# Designing a minibinder against an IscR-family regulator

An arginine projects from a helix in the middle of this binding site, with a second arginine beside it and small nonpolar side chains a turn away in either direction. The site belongs to an IscR-family DNA-binding transcriptional regulator from Pseudomonadota.

Target sequence: MKSANPLSDALHVMAHLVGQHGPRTSEQLATCLPTHPVVIRRLLAQMHKAGLVRSTRGHGGGSQLARDAATITLHDVYQAIGAPPMVQVGTREGRGGCPIQQLVNQALLESAREAQRLLEQRLQATTLDQLGADFARHLAHHRSLEGHHES

Starting binder, 92 residues: SELAERYADQYERELREDPSEDEIYVAGEIVFFDFFDELGYYGDDFYDILLSYIDRFLDILDERDLSAEEMVELMREVLDALQERIEERANQ

Nothing here is measured in a lab: every structure, and the call on every mutation's effect, comes from a computational prediction.

The binder meets the target mainly through its helices 2 and 3. Its acidic side chains pair with the target's central Arg41 and Arg42, with Lys49 farther along, and with Arg57 in a loop. Its nonpolar side chains cover target Val38 and Ala45. Each mutant is made from, and compared with, the best design so far, called the reference.

## The target's loops and the helix between them

With D48N/D62E, the predicted affinity of the binder for the target rises. Both positions lie on binder helix 3. Asn48 keeps the aspartate's hydrogen bond to target His36, while Glu62 keeps the salt bridge to target Arg57 and also lies against it, plausibly thanks to its extra methylene. Elsewhere, binder Asp34 pairs with target Arg42, and binder Phe36 meets target Met1. Neither mutation can be credited alone, and both enter the reference.

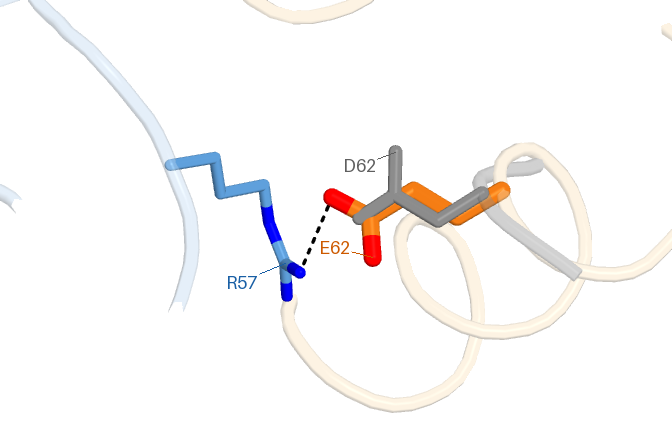
D62E beside target Arg57, with the old side chain gray, the new one orange and target residues blue. These views use one predicted model apiece and draw its polar contacts as dashes; some don't hold up in repeat predictions, and the text doesn't count them.

It seems from the prediction that the I30V/L58Y mutant binds far less strongly than the reference. Binder Ile30, on helix 2, rests against target Lys49, and binder Leu58, on helix 3, against target Arg57. Shortening one and enlarging the other may spoil the fit, but the mutant cannot be placed reliably on the target, so the cause stays open. Neither mutation is kept.

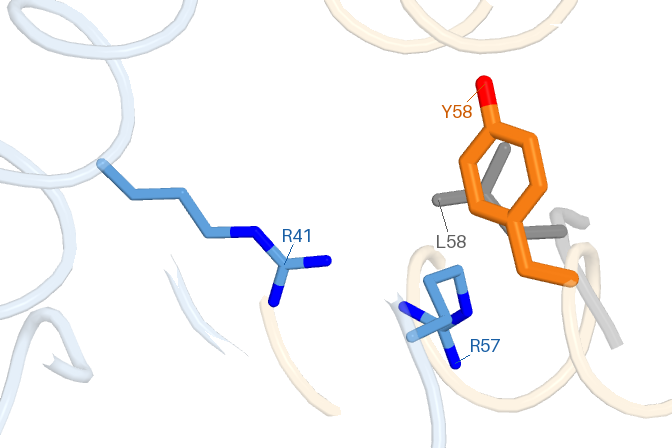
L58Y with target Arg41 and Arg57.

Here's the takeaway for D44P/L51R: predicted binding deteriorates sharply. On the reference's helix 3, Asp44 touches target His36, and Leu51 sits against target Val38. No dependable arrangement emerges for the mutant, which is discarded. Proline restricts the backbone, and the new arginine would bring positive charge close to target Arg41, so either could be responsible.

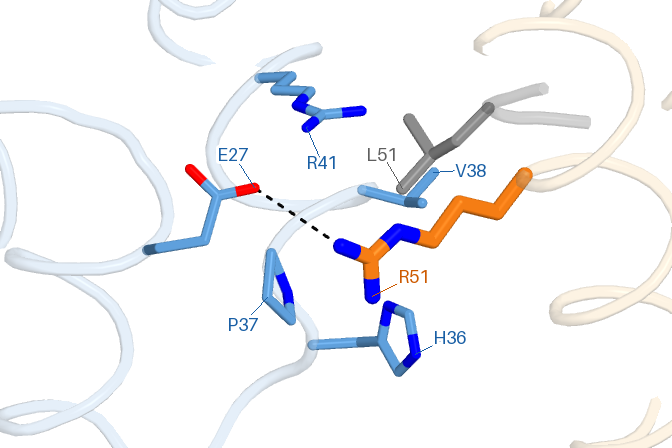
L51R among target His36, Val38 and Arg41.

Binding to the target after F33W/E62D is predicted to be reduced. Binder Phe33, on helix 2, nestles against target Met1, Arg41 and Arg42. The larger tryptophan keeps only Arg42 of these, turning to target Val38 and Val39 and hydrogen bonding to the Val38 backbone. Binder Asp62 retains the salt bridge to target Arg57 but loses the packing. Surrounding contacts are both gained and lost, suggesting a shifted fit, and the reference stands.

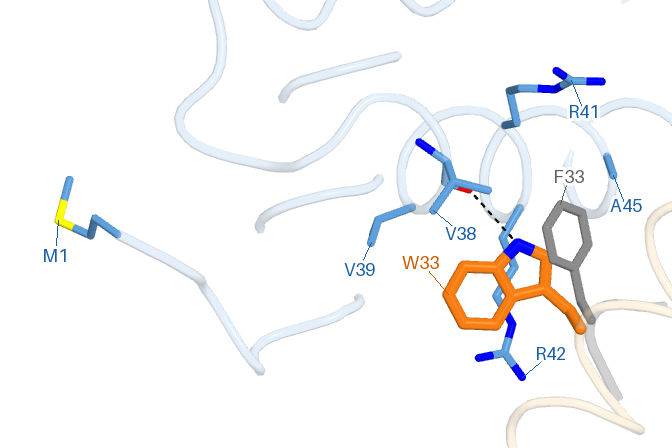
F33W among target Met1, Val38, Val39, Arg41 and Arg42.

With D34Y/D37Q, the computed affinity stays about where it was. Both helix 2 aspartates form salt bridges with target Arg42, and Asp37 also hydrogen bonds to the backbone of target Met1. Neither replacement holds a lasting contact, so these attractive-looking interactions appear dispensable, perhaps because water competes well for them. The mutations are not adopted.

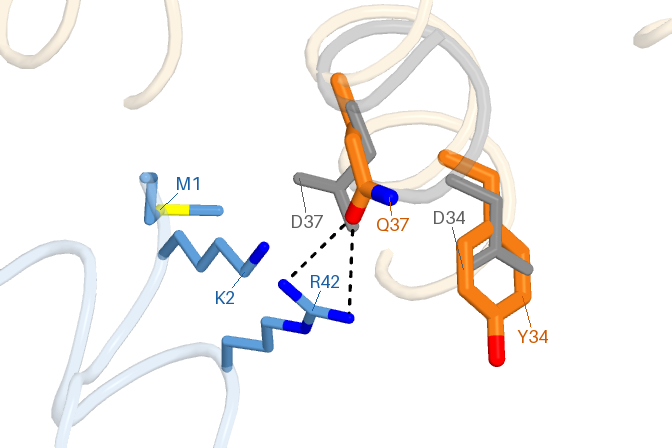
D34Y/D37Q near target Met1, Lys2 and Arg42.

In the model, the E29G/L58G mutant seems to bind far less strongly than the reference. Binder Glu29, on helix 2, gives up its salt bridge to target Arg41, and binder Leu58 its packing against target Arg57. The glycines offer nothing in return, and their flexibility may also destabilize both binding helices. The mutant is dropped.

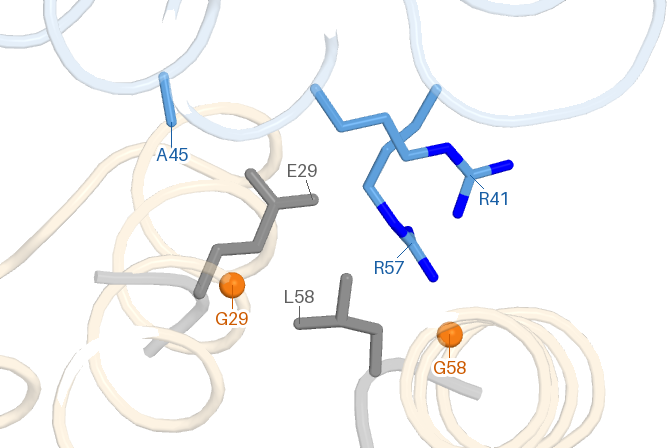
E29G/L58G with target Arg41, Ala45 and Arg57.

The takeaway for D37Q/Y47I is that expected binding deteriorates badly. Binder Tyr47, on helix 3, spans target Met1, His36 and Val38, a reach that a short, branched isoleucine is unlikely to match. The mutant yields no trustworthy complex to inspect and is set aside. Since D37Q is tolerated alongside D34Y, suspicion falls on losing the ring, although Y47I is not tested alone.

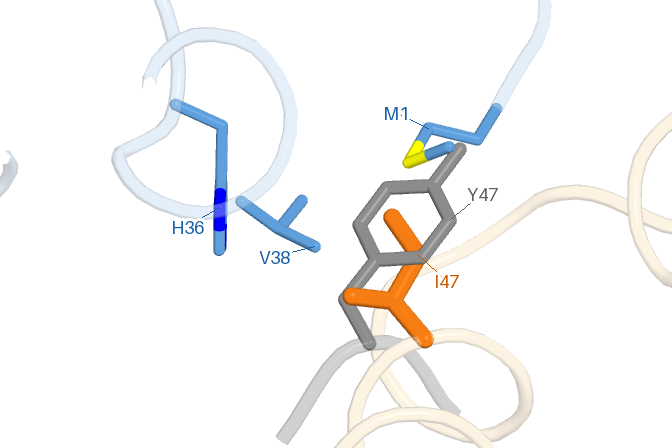
Y47I beside target Met1, His36 and Val38.

Predicted binding after Y25F/A81E is improved. On binder helix 2, Tyr25 only grazes target Arg57, whereas Phe25 settles against it, possibly because the ring sits more easily without a hydroxyl. Position 81, on binder helix 4, makes no sustained target contact as either residue, but an indirect effect of its added negative charge cannot be excluded. Both mutations join the reference.

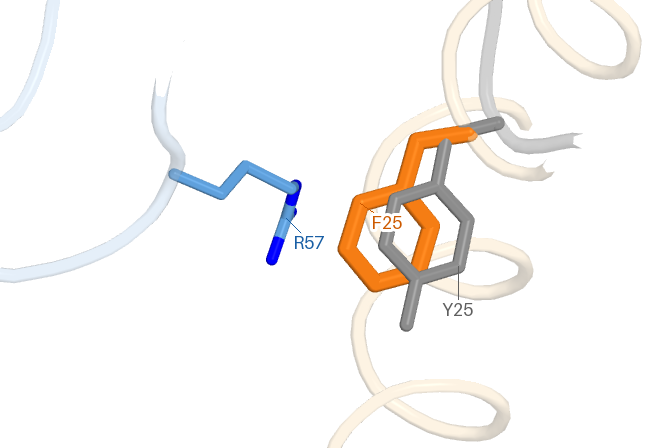
Y25F next to target Arg57.

## Along the target's central helix

With F33D/N48K, the modelled affinity falls steeply. The binder loses the ring that lies against target Met1, Arg41 and Arg42, and the amide that bonds to target His36. The mutant's placement is too uncertain to read. Aspartate may be a poor substitute for a broad packing surface even near arginines, and lysine may be unwelcome on this basic face. Neither is retained.

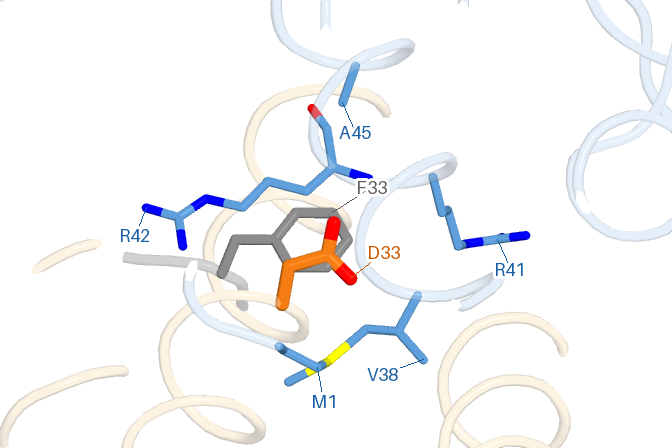
F33D among target Met1, Val38, Arg41 and Arg42.

It seems that the V26Y/D44L mutant binds less strongly than the reference, as computed. Binder Val26, on helix 2, fits against target Ala45 and His48. Tyrosine keeps both, adds target Lys49 and hydrogen bonds to target Ser55, while binder Leu44 touches target His36 as the aspartate does. However, binder Leu58, Asp59 and Glu62 all lose interactions with target Arg57. Local gains may thus come at the expense of a neighboring patch, and the reference is unchanged.

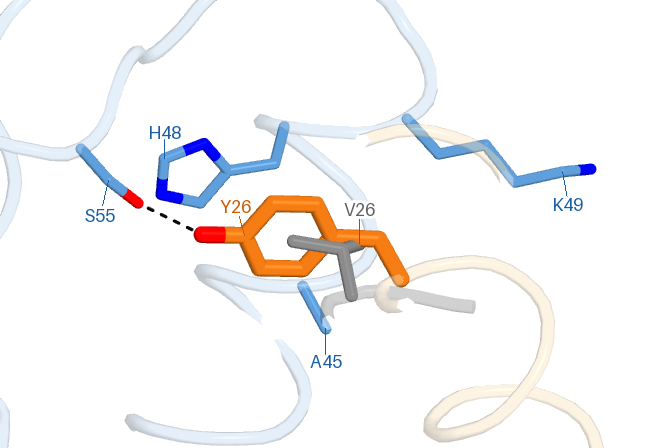
V26Y with target Ala45, His48, Lys49 and Ser55.

Here's the takeaway for L51N: predicted binding improves. Asparagine preserves the leucine's packing against target Val38 and adds two kinds of hydrogen bond to target Arg41, through its side chain and its backbone. Binder Leu50 now reaches target Val38, and binder Ile54 reaches target Arg41. A compact polar group seems well suited to this border between nonpolar and charged surface. This single mutation is carried forward.

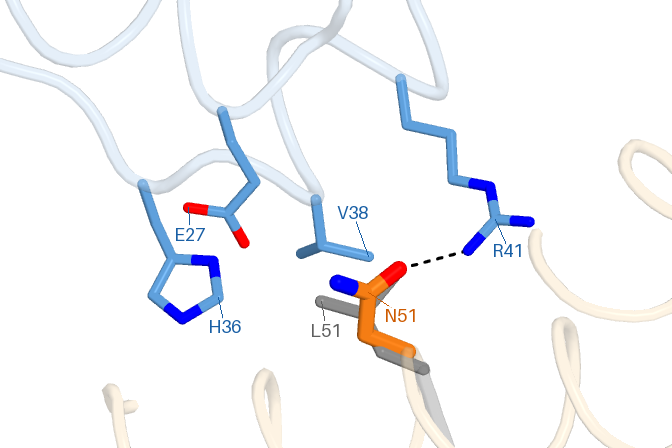
L51N beside target Val38 and Arg41.

## The target's basic side chains and their partners

Computed binding after E14Y/D55G is greatly reduced. Binder Glu14, on helix 1, pairs with target Lys49, and binder Asp55, on helix 3, bridges target Arg41 and Arg57. Neither replacement engages the target steadily, and binder Phe25, Asp59 and Glu62 also lose contacts with that Arg57. Lost charge pairing and a looser helix could both contribute. The pair is rejected.

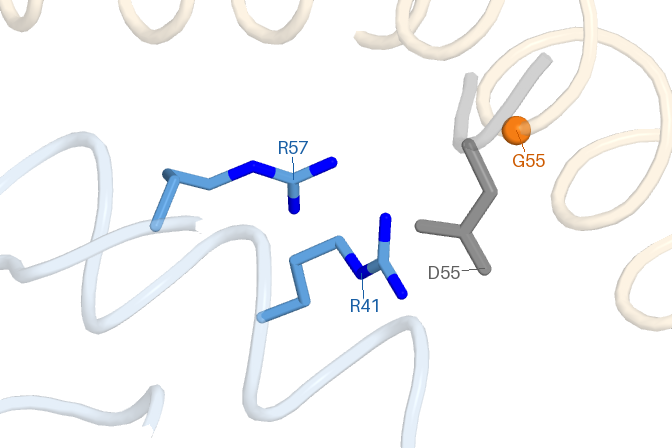
D55G with target Arg41 and Arg57.

With D34N/D59P, the predicted affinity falls a long way. Binder Asp34 only brushes target Arg42 in this reference, whereas binder Asp59 forms a salt bridge with target Arg57. Proline removes that charge and, lacking a backbone amide hydrogen, probably distorts helix 3. Without a reliable model of the mutant complex, this remains an inference. The reference stays.

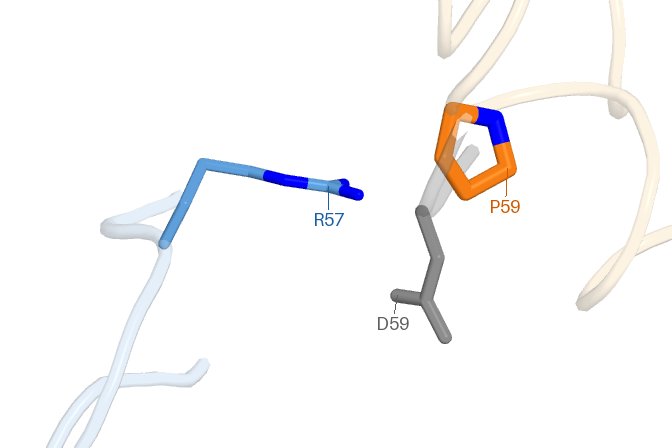
D59P near target Arg57.

The E29K/Y47F mutant appears, in the prediction, to bind much less strongly than the reference. Binder Lys29 cannot replace the glutamate's salt bridge to target Arg41, may be repelled by it, and merely skims target Ala45. Binder Phe47 still covers target His36 and Val38 but loses target Met1, as does binder Asp37. The two effects cannot be separated, and neither mutation is kept.

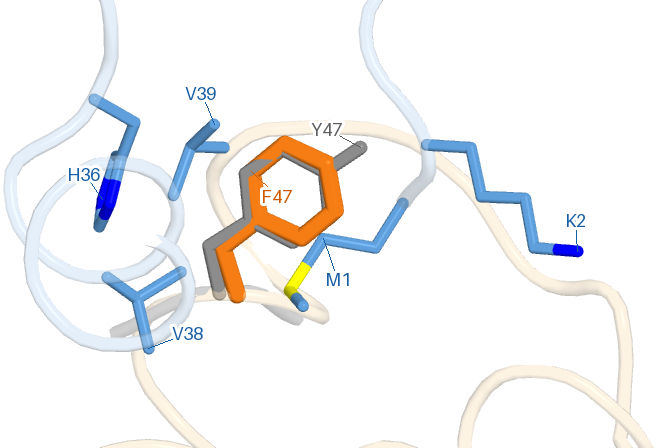
Y47F among target Met1, His36 and Val38.

For D55Y, the takeaway is that modelled binding deteriorates. Tyrosine lies along target Arg41 and hydrogen bonds to it and to target Glu27, but forfeits the aspartate's salt bridges to target Arg41 and Arg57. Binder Leu58 and Glu62 also stop packing against the latter. A small acid shared between two arginines apparently does more than a large neutral ring, so Asp55 stays.

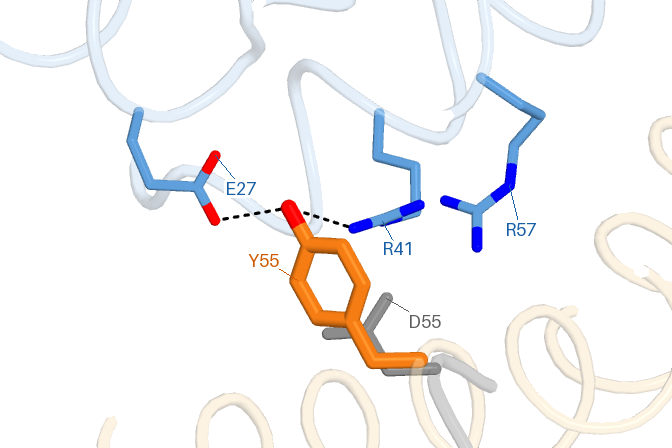
D55Y with target Glu27, Arg41 and Arg57.

Binding after E62M is predicted to be essentially unchanged. Methionine loses the glutamate's salt bridge but still lies against target Arg57. This suggests that reach and packing matter more than charge at binder position 62. With no clear gain, the reference keeps Glu62.

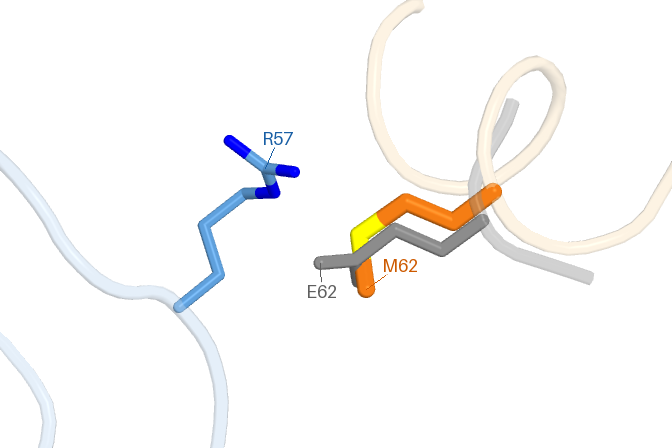
E62M beside target Arg57.

With I30K, the expected affinity falls sharply. Binder Ile30 gives target Lys49 a nonpolar surface to rest on, whereas the new lysine hardly meets it. The salt bridge from binder Glu14 to that same target residue disappears too. Repulsion between the lysines is a likely reason, and Ile30 is retained.

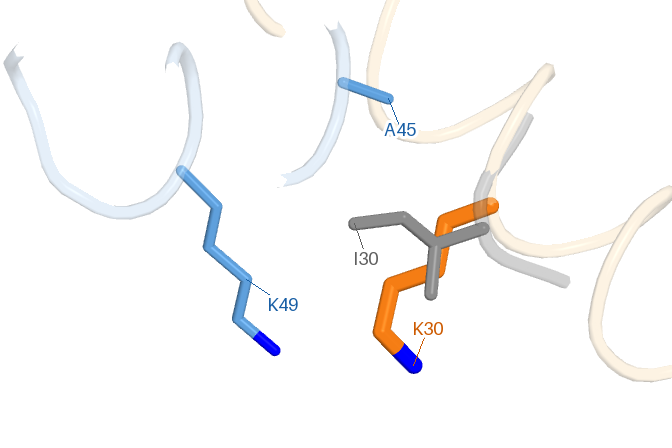
I30K near target Ala45 and Lys49.

It seems that the E29I/L58I mutant binds about as strongly as the reference in the model. Binder Ile29 trades the salt bridge to target Arg41 for packing against that residue and target Ala45, while binder position 58 shifts from target Arg57 to target His59. Nearby contacts rearrange, including those of binder Phe33. New packing may offset the lost charge pair, but the mutant is not adopted.

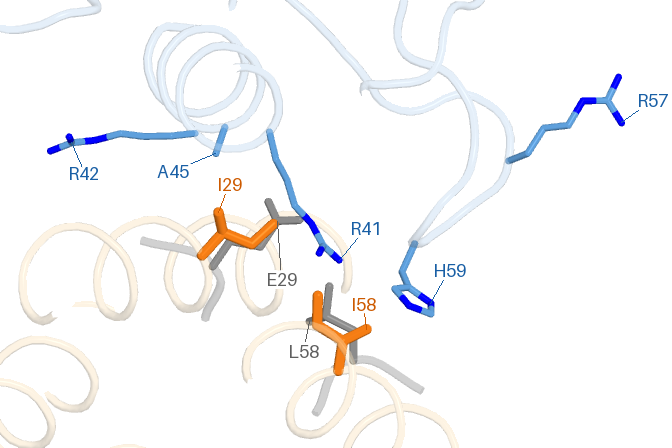
E29I/L58I with target Arg41, Ala45, Arg57 and His59.

## The whole interface

The best design carries Y25F/D48N/L51N/D62E/A81E and is predicted to bind far better than the start, with a confidently modelled interface.

Final sequence: SELAERYADQYERELREDPSEDEIFVAGEIVFFDFFDELGYYGDDFYNILNSYIDRFLDILEERDLSAEEMVELMREVLDELQERIEERANQ

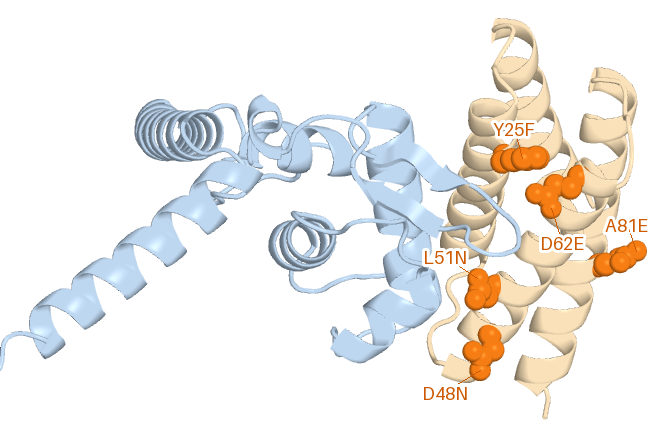
The final complex, with the target pale blue, the binder pale orange and side chains that differ from the start as orange spheres.

The predictions favor a binder that surrounds the target's basic side chains with both polar partners and packing surface. The clearest evidence, from single mutations, supports a compact hydrogen-bonding Asn51 beside target Arg41, an acidic Asp55 between target Arg41 and Arg57, and a nonpolar Ile30 against target Lys49.

Paired mutations suggest keeping binder Phe33 and Tyr47 over target Met1 and Val38, a small Val26 against target Ala45, and Phe25, Leu58 and Asp59 around target Arg57. Binder position 62 accepts a long side chain, charged or neutral, position 29 appears to accept an acid or a nonpolar residue, and the salt bridges to target Arg42 seem optional.

The predictions disfavor new positive charges facing this site, glycine or proline within the binding helices, and larger rings that gain local contacts while displacing existing ones.